# Binding a mixed polar and hydrophobic site on an AbiEii/AbiGii family protein

This site asks an antibody to cover exposed leucines while satisfying the charged side chains and backbone polar groups beside them. Burying the leucines can be favorable, but burying a polar group without giving it a partner carries a cost. The target is a nucleotidyl transferase of the AbiEii/AbiGii toxin family from Clostridia, and the binder is an antibody Fv.

Target sequence: MLDNLFRRAFRIIDASGIPEDEWAFGGGTVVALRFRHRESVDVDVFLSDAQLLTLLSPRLNEEAAAMTGDYVEMPHFVKLRFPEGEIDFIIAPCLTEICRERGTFVNREAWVETPEEIVIKK

Starting Fv: VH: EVQLVESGGGLVQPGGSLRLSCAASGYTFNNQQIHWVRQAPGKGLEWVARVHLLVGFASYNQKFKGRFTLSVDNSKNTAYLQMNSLRAEDTAVYYCARPRFDWWGQGTLVTVSS VL: DIQMTQSPSSLSASVGDRVTITCRSSQSNFYDDDYQELHWYQQKPGKAPKLLIYTASKLQSGVPSRFSGSGSGTDFTLTISSLQPEDFATYFCSQRYRSTITFGQGTKVEIK

Predicted structure:
């Protein structure tokens, strides 16, 4: 479930051309662990530049368009819905001095928000 | 029907500049990216860059960053590849292609020679 | 950056032969079992490349079924089950790794 959502996120982001340092996974693993074993889960992807959101919409992203027609696009987020859960692309500035660290998701390294950043944004 | 037509190739001296065009037609709105790929005579394919026609967002093979710049005129569905500080090694046929490379233009030849 | 190495660099074959070309990547952008970011192209002299196989094993529309692709991870194979006169060409693989696209150096298939 969660692994497949990470794989979908990587495919969509790689097709967009967005540089690796412009996005990071949110504390979605902590949020997913709070769910009571439901089949749907969310993966949060935070971007620093609002102009990049458009590149992740099914309107302009060929991988996203191939995967789903069920989405919400707003100025500050793009939400993609899948049978196994949702991927949320969200504009979220860093609130702490060091807001990101390296994590491993489905055998691939990516940036993820630090525990300190996650706590402050709650 | 999808059509991609490159133009603007020609002979240029080392250090010179040249602007290539890729005009797209029949392109579906949700596949508005254009890639540039080049091929030196007798050699393989080399990815140069990509640009999104609607929003103008570009990303580059790092080898060319700083010398090559992509731009767009979305009213004409045309992408431009501005090549500066050209070298003999930039001699190649330059193709444009859409994502997944299922459709390519015919190519335009750039020759960099004194 | 990743490197894509094809083998062999060239081969000679006769009409009717089974031809196998390999592509090895220095890095896998492996999304899942059904989506391998590896593609195969055919190119004839003076022409643009033509997509044959996408995502390692899926046949592009309009491409004859004698072409097939297989492999996963870092090692991939293009097979032509019975070589035809129009199949004498150069074949390339490509991979998207993150946002970068890399092509193999090519394999020239020549008539014996």
């Amino acid at each position: 479930m969660l692994d497949n959502l990470f794989r979908r996120a990587f495919r969509i982001i790689d097709a967009s051309g967005i540089p690796e340092d412009e996005w990071a996974f949110g504390g979605g693993t902590v949020v997913a662990l709070r769910f009571r074993h439901r089949e749907s889960v969310d993966v949060d992807v935070f971007l620093s530049d609002a102009q990049l959101l458009t590149l992740l919409s099914p309107r302009l992203n060929e991988e996203a368009a191939a995967m789903t027609g069920d989405y919400v696009e707003m100025p500050h987020f793009v939400k993609l819905r899948f049978p196994e859960g949702e991927i949320d692309f969200i504009i979220a500035p860093c609130l702490t001095e060091i807001c990101r660290e390296r994590g491993t998701f489905v055998n691939r390294e990516a940036w993820v928000e630090t525990p300190e950043e996650i706590v402050i944004k709650k | 029907e999808v059509q991609l037509v490159e133009s603007g190739g020609g002979l240029v001296q080392p250090g010179g500049s040249l602007r290539l065009s890729c005009a797209a037609s029949g392109y579906t709105f949700n596949n508005q990216q254009i890639h540039w790929v080049r091929q030196a005579p007798g050699k393989g394919l080399e990815w140069v860059a990509r640009v999104h026609l609607l929003v103008g967002f570009a990303s580059y093979n790092q080898k060319f960053k700083g010398r090559f710049t992509l731009s767009v005129d979305n009213s004409k569905n045309t992408a431009y590849l501005q090549m500066n500080s050209l070298r003999a090694e930039d001699t190649a046929v330059y193709y444009c292609a859409r994502p997944r490379f299922d459709w390519w233009g015919q190519g335009t030849l750039v020759t960099v020679s004194s | 950056d990743i490197q894509m190495t094809q083998s062999p660099s060239s081969l000679s074959a006769s009409v009717g032969d089974r031809v196998t070309i390999t592509c090895r990547s220095s890095q896998s952008n492996f999304y899942d079992d059904d989506y391998q970011e590896l593609h195969w192209y055919q190119q004839k002299p003076g022409k643009a490349p033509k997509l044959l196989i996408y995502t390692a094993s899926k046949l592009q529309s309009g491409v004859p079924s004698r072409f097939s692709g297989s492999g996963s991870g870092t090692d991939f194979t293009l097979t032509i089950s019975s070589l035809q006169p129009e199949d004498f060409a150069t074949y390339f693989c490509s991979q998207r790794y993150r946002s970068t696209i890399t092509f193999g150096q090519g394999t020239k298939v020549e008539i014996k």

Numbering runs sequentially along each chain and follows no antibody scheme. All structures and changes in binding are computed, not measured. Each candidate is built on and compared with the incumbent, the best design so far.

## Heavy-chain loops at the leucine patch and its polar border

With heavy-chain S59T, the predicted grip on the target is about as tight as before. Ser59 in CDR-H2 only grazes target Gly17, whereas threonine hydrogen-bonds to its backbone, and heavy-chain Asn31 gains contact with target Leu60. The new bond may do little more than replace one to water. The starting design remains the incumbent.

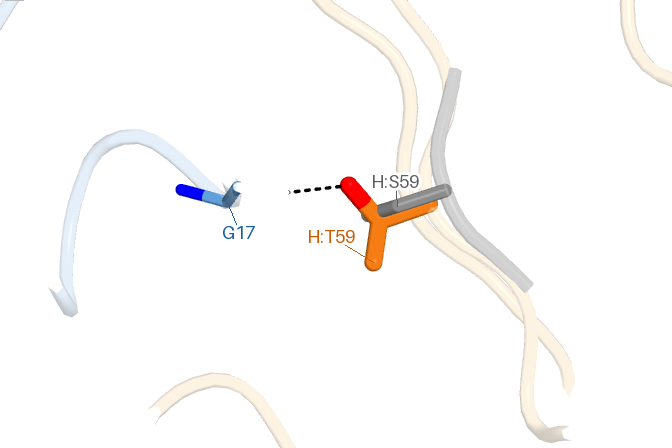
Heavy-chain S59T beside target Gly17, with the old side chain in gray, the new one in orange and the target in blue. Only one of the repeated predictions is pictured each time, with dashes for its possible hydrogen bonds; the text follows the consensus of the predictions, so the two can differ.

What heavy-chain N31K/Q33L does to predicted binding is reduce it sharply. In the incumbent's CDR-H1, Asn31 merely brushes target Glu62, but Gln33 hydrogen-bonds to that glutamate and to the backbone of target Ala15. A leucine side chain cannot make these bonds, a plausible cause, though the candidate yields no reliable bound structure to check. Both substitutions are dropped.

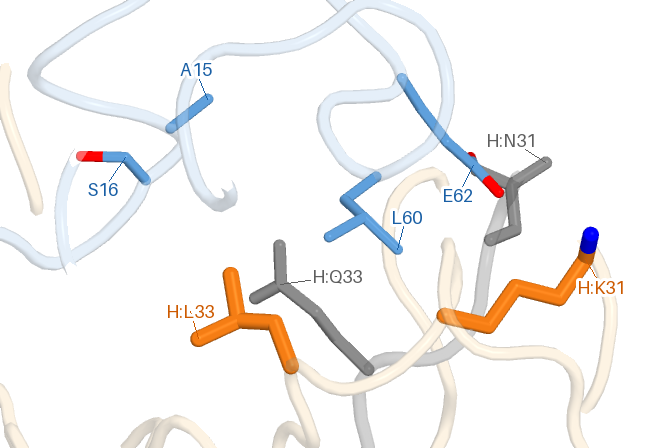
Heavy-chain N31K/Q33L with target Ala15, Ser16, Leu60 and Glu62.

For heavy-chain F57D/S59E, the computed verdict is strongly unfavorable. Phe57 in CDR-H2 lies against target Gly17, Ile18, Leu52 and Leu55, with the binder's Ser59 at the edge of that patch. The candidate cannot be placed with confidence, but removing a ring and bringing carboxylates to a hydrophobic surface is likely to be costly. The incumbent stays.

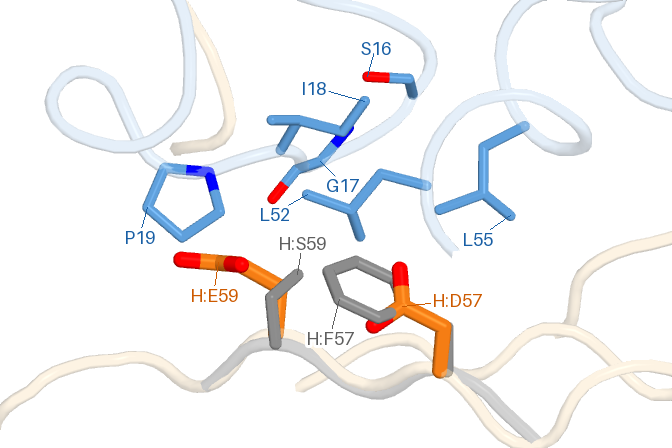
Heavy-chain F57D/S59E laid onto the incumbent's pose, near target Gly17, Ile18, Leu52 and Leu55.

Heavy-chain F57G/P99A impairs modelled binding. Gly57 keeps none of the ring's steady contacts, and Ala99 in CDR-H3 hardly reaches target Glu62, where proline rests. Heavy-chain Gln33 also loses its bond to that glutamate. New polar contacts, including a salt bridge from heavy-chain Arg100 to target Glu62, apparently fail to compensate, and the pair is set aside.

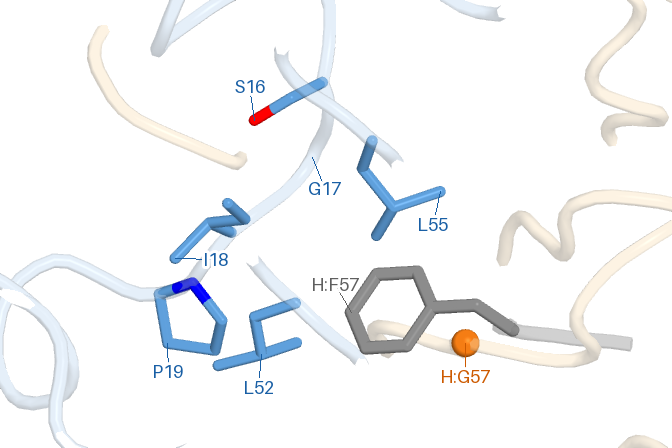
Heavy-chain F57G facing target Gly17, Ile18, Leu52 and Leu55.

## CDR-L1, CDR-H3 and CDR-H1 along the charged helices

With light-chain E37D, the predicted grip is tighter. Neither glutamate nor the shorter aspartate makes steady contact with the target from this CDR-L1 position, but light-chain Asp32 gains a salt bridge to target Arg11. The benefit therefore seems indirect, perhaps through a change in how the loop settles. This candidate becomes the incumbent.

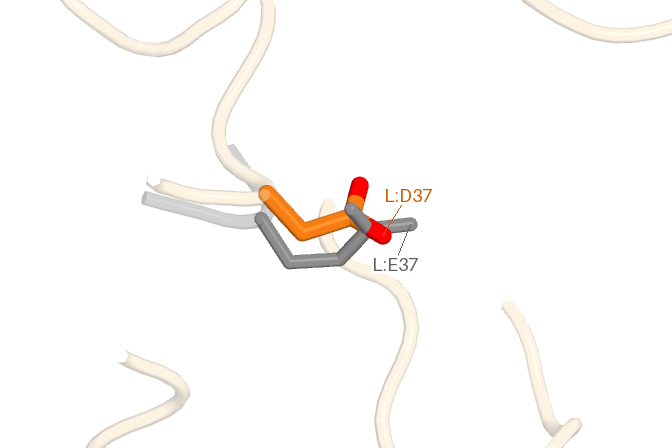
Light-chain E37D, with no target residue near enough to be drawn.

The effect of heavy-chain N31E/R100Y is to reduce predicted binding. Position 31 stays at the margin, while Tyr100 hydrogen-bonds to target Glu63, where this incumbent's arginine has no steady contact. The contacts do not explain the loss. One possibility is that adding an acid and removing a base suits the region around target Glu62 and Glu63 poorly. Neither is kept.

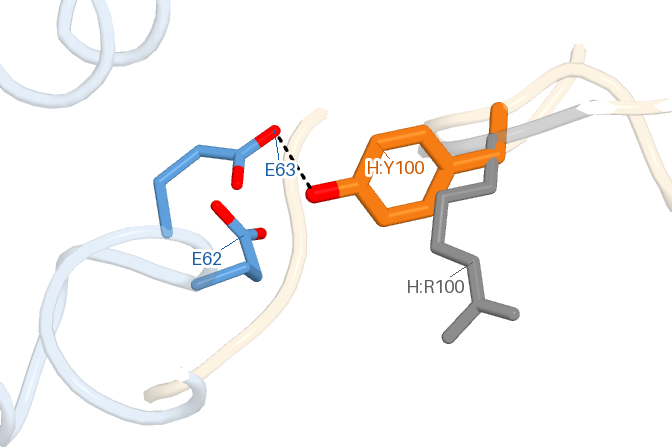
Heavy-chain R100Y near target Glu62 and Glu63.

For heavy-chain N31F/Q33L, the computed verdict is unfavorable. Phe31 finds no lasting partner, and Leu33 gives up glutamine's hydrogen bonds to target Ala15 and Glu62. Heavy-chain Arg50 and His52 also lose their bonds to the target backbone, while heavy-chain Phe57 trades target Leu55 for Pro19. The incumbent stays. Both Q33L pairs fare poorly, suggesting a need for the amide, although neither isolates it.

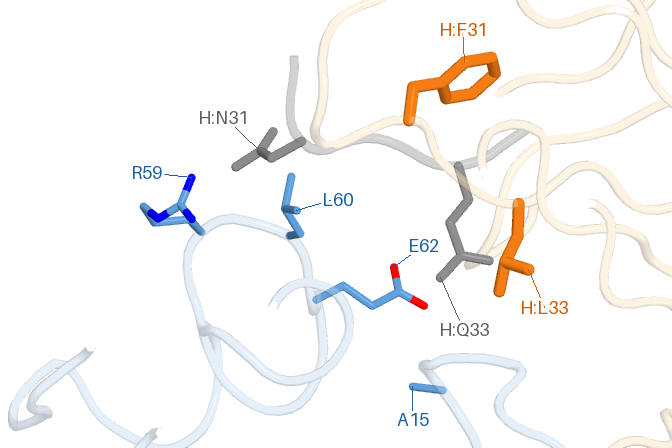
Heavy-chain N31F/Q33L with target Ala15, Arg59, Leu60 and Glu62.

## CDR-H2 and CDR-L3 around target Asp14 to Gly17

Heavy-chain H52F/R100Y hardly moves modelled binding. His52 hydrogen-bonds to the backbone of target Ser16 and touches Leu55; phenylalanine loses the bond but lies against both residues and target Leu60. Heavy-chain Tyr100 contacts target Glu62 and bonds to Glu63. Elsewhere, light-chain Arg96 gains a salt bridge to target Glu62, and heavy-chain Gln33 releases target Ala15. Gains and losses may cancel, and the pair is not adopted.

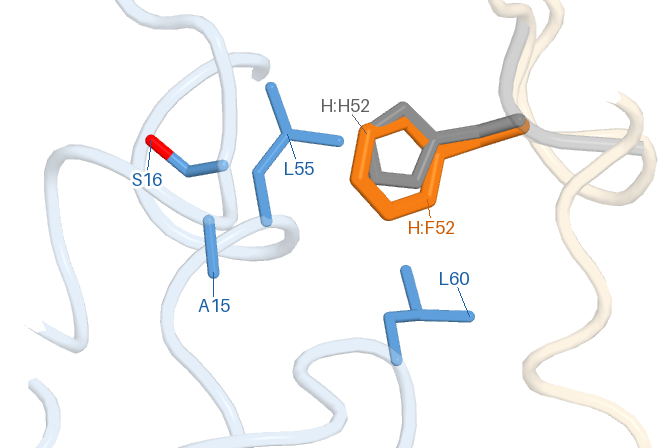
Heavy-chain H52F among target Ala15, Ser16, Leu55 and Leu60.

With heavy-chain R50L/light-chain I101Y, the predicted grip tightens. Leu50 loses arginine's bond to the backbone of target Ala15, and Tyr101 in CDR-L3 only skims target Asp14. The gain may arise nearby: heavy-chain Val55 meets target Leu55, heavy-chain Ser59 bonds to the backbone of target Gly17, and light-chain Phe30 reaches target Asn107, although some CDR-L3 contacts lapse. Neither substitution can be credited alone, and both enter the incumbent.

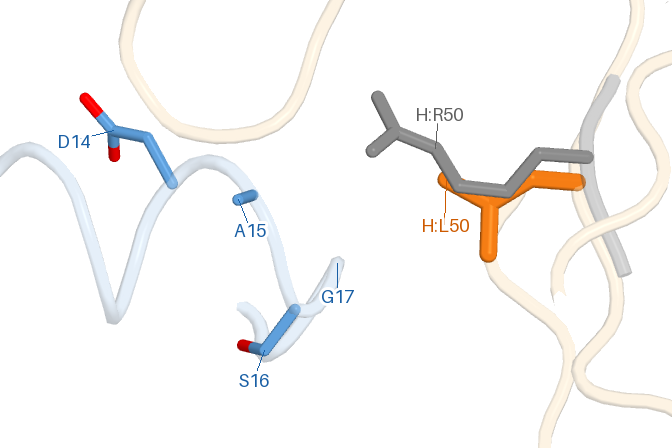
Heavy-chain R50L beside target Asp14, Ala15, Ser16 and Gly17.

## CDR-H1 and CDR-L1 at the rim

What heavy-chain F29A/light-chain D34L does to predicted binding is essentially nothing. Heavy-chain position 29 brushes target Arg59 and Leu60 with either side chain, and light-chain position 34 has no steady partner before or after. Contacts elsewhere are both gained and lost, with no evident net benefit. The incumbent is unchanged.

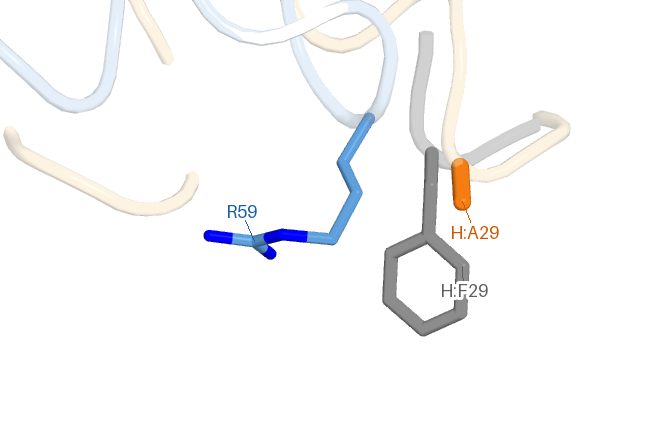
Heavy-chain F29A near target Arg59.

For heavy-chain N31E alone, the computed verdict is neutral, and it is not kept. Asparagine and glutamate both make only glancing contact with target Glu62. This points toward R100Y, or the combination, as the source of the earlier N31E/R100Y loss, though the incumbent has since changed.

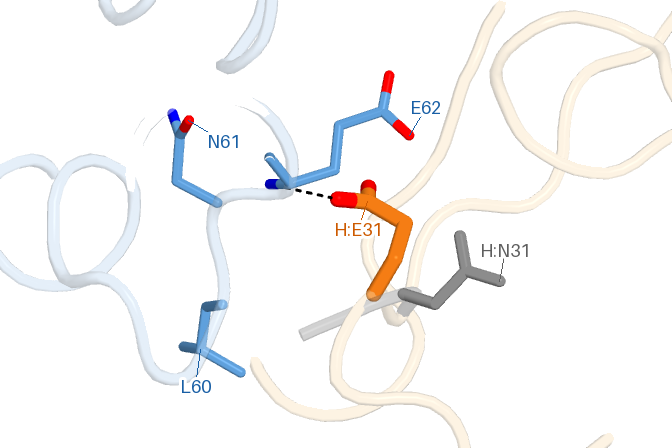
Heavy-chain N31E with target Leu60, Asn61 and Glu62.

## Aromatic contacts of CDR-H2 and CDR-L1

Heavy-chain L50R/H52F improves modelled binding. Restored Arg50 again bonds to the backbone of target Ala15, while Phe52 exchanges histidine's hydrogen bond for contact across target Ser16, Leu55 and Leu60. Heavy-chain Gln33 shifts its bonding from target Ala15 to Glu62 and the Leu60 backbone, and heavy-chain Pro99 settles against target Glu62. Heavy-chain Val55 and Ser59 lose their recently gained contacts. Covering the leucines while satisfying the nearby backbone plausibly accounts for the gain, and the pair passes into the incumbent.

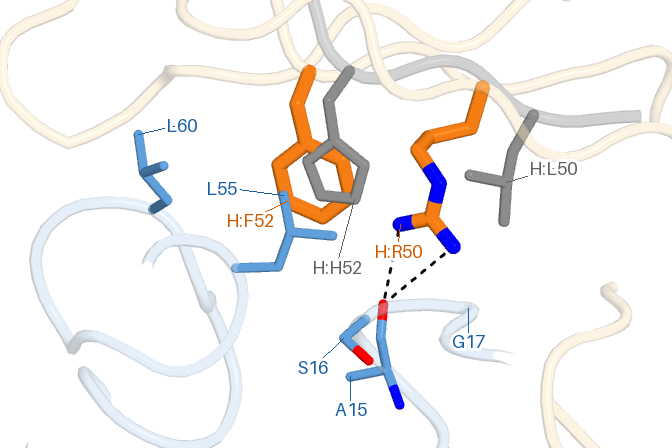
Heavy-chain L50R/H52F with target Ala15, Ser16, Gly17, Leu55 and Leu60.

With heavy-chain N30R/light-chain Y31F, the predicted grip is much the same. Heavy-chain position 30 loses a faint contact with target Arg59. Light-chain Phe31 stays against target Arg11 but lacks tyrosine's contacts with target Phe10 and Asp14, including the hydrogen bond to the latter. The hydroxyl seems dispensable in this pairing, but the incumbent stands.

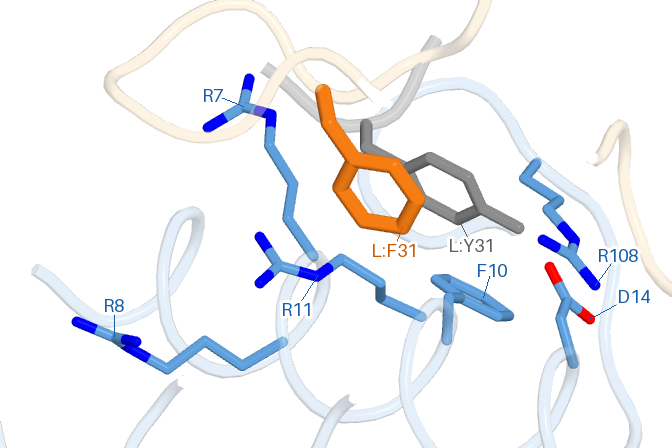
Light-chain Y31F near target Phe10, Arg11 and Asp14.

The effect of heavy-chain F57S/S59H is a large reduction in predicted binding. Of the ring's partners, target Gly17, Leu52 and Leu55, serine retains only Leu55, although histidine picks up Gly17. Heavy-chain Gln33 loses its bond to target Leu60, and light-chain Arg96 comes away from target Asp14. Poorer cover of the hydrophobic patch is again a likely cause, and the pair is discarded.

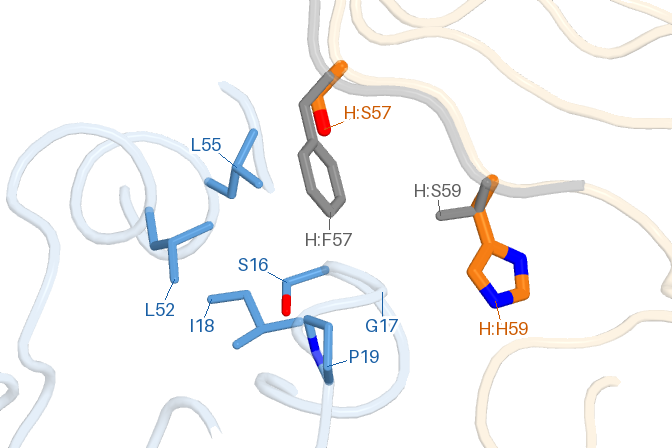
Heavy-chain F57S/S59H facing target Gly17, Ile18, Leu52 and Leu55.

## The whole interface

The best design is the L50R/H52F candidate, predicted to bind far better than the start and modelled with a confident interface. Its net substitutions are heavy-chain H52F and light-chain E37D/I101Y.

Final Fv: VH: EVQLVESGGGLVQPGGSLRLSCAASGYTFNNQQIHWVRQAPGKGLEWVARVFLLVGFASYNQKFKGRFTLSVDNSKNTAYLQMNSLRAEDTAVYYCARPRFDWWGQGTLVTVSS VL: DIQMTQSPSSLSASVGDRVTITCRSSQSNFYDDDYQDLHWYQQKPGKAPKLLIYTASKLQSGVPSRFSGSGSGTDFTLTISSLQPEDFATYFCSQRYRSTYTFGQGTKVEIK

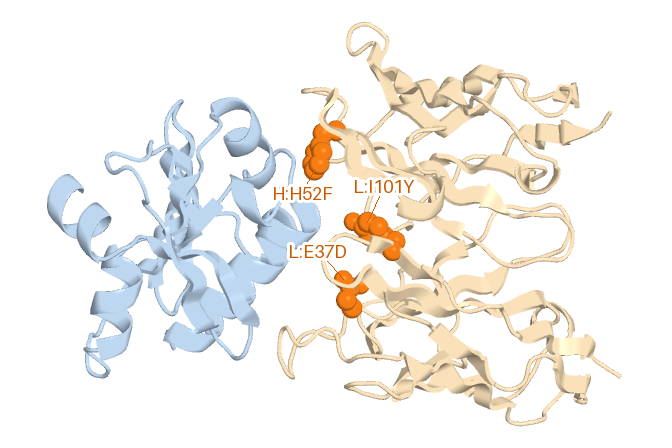
The final complex, with the target pale blue, the binder pale orange and side chains that differ from the start as orange spheres.

The predictions favor hydrophobic cover over target Leu52, Leu55 and Leu60, supplied by heavy-chain Phe52, Leu54 and Phe57. Beside it they favor hydrogen-bonding side chains: heavy-chain Gln33 for target Glu62 and the Leu60 backbone, and heavy-chain Arg50 for the backbone of target Ala15. Context matters, since Phe52 brings a gain only when introduced with L50R, and leucine at heavy-chain 50 also appears in an improved candidate.

On the charged helices, the model pairs heavy-chain Arg100 and light-chain Arg96 with target Glu63, and lays light-chain Tyr31 and Tyr35 against target Arg11. Light-chain Asp37 is favored over glutamate, apparently indirectly, while the separate contribution of light-chain Tyr101 is unresolved.

The predictions argue against small or acidic residues at heavy-chain 57 and leucine at heavy-chain 33, and give no support to tyrosine at heavy-chain 100, though all of this rests on paired substitutions. They show no gain from candidates altered at heavy-chain 29 to 31, and an added hydrogen bond does not by itself mean tighter predicted binding.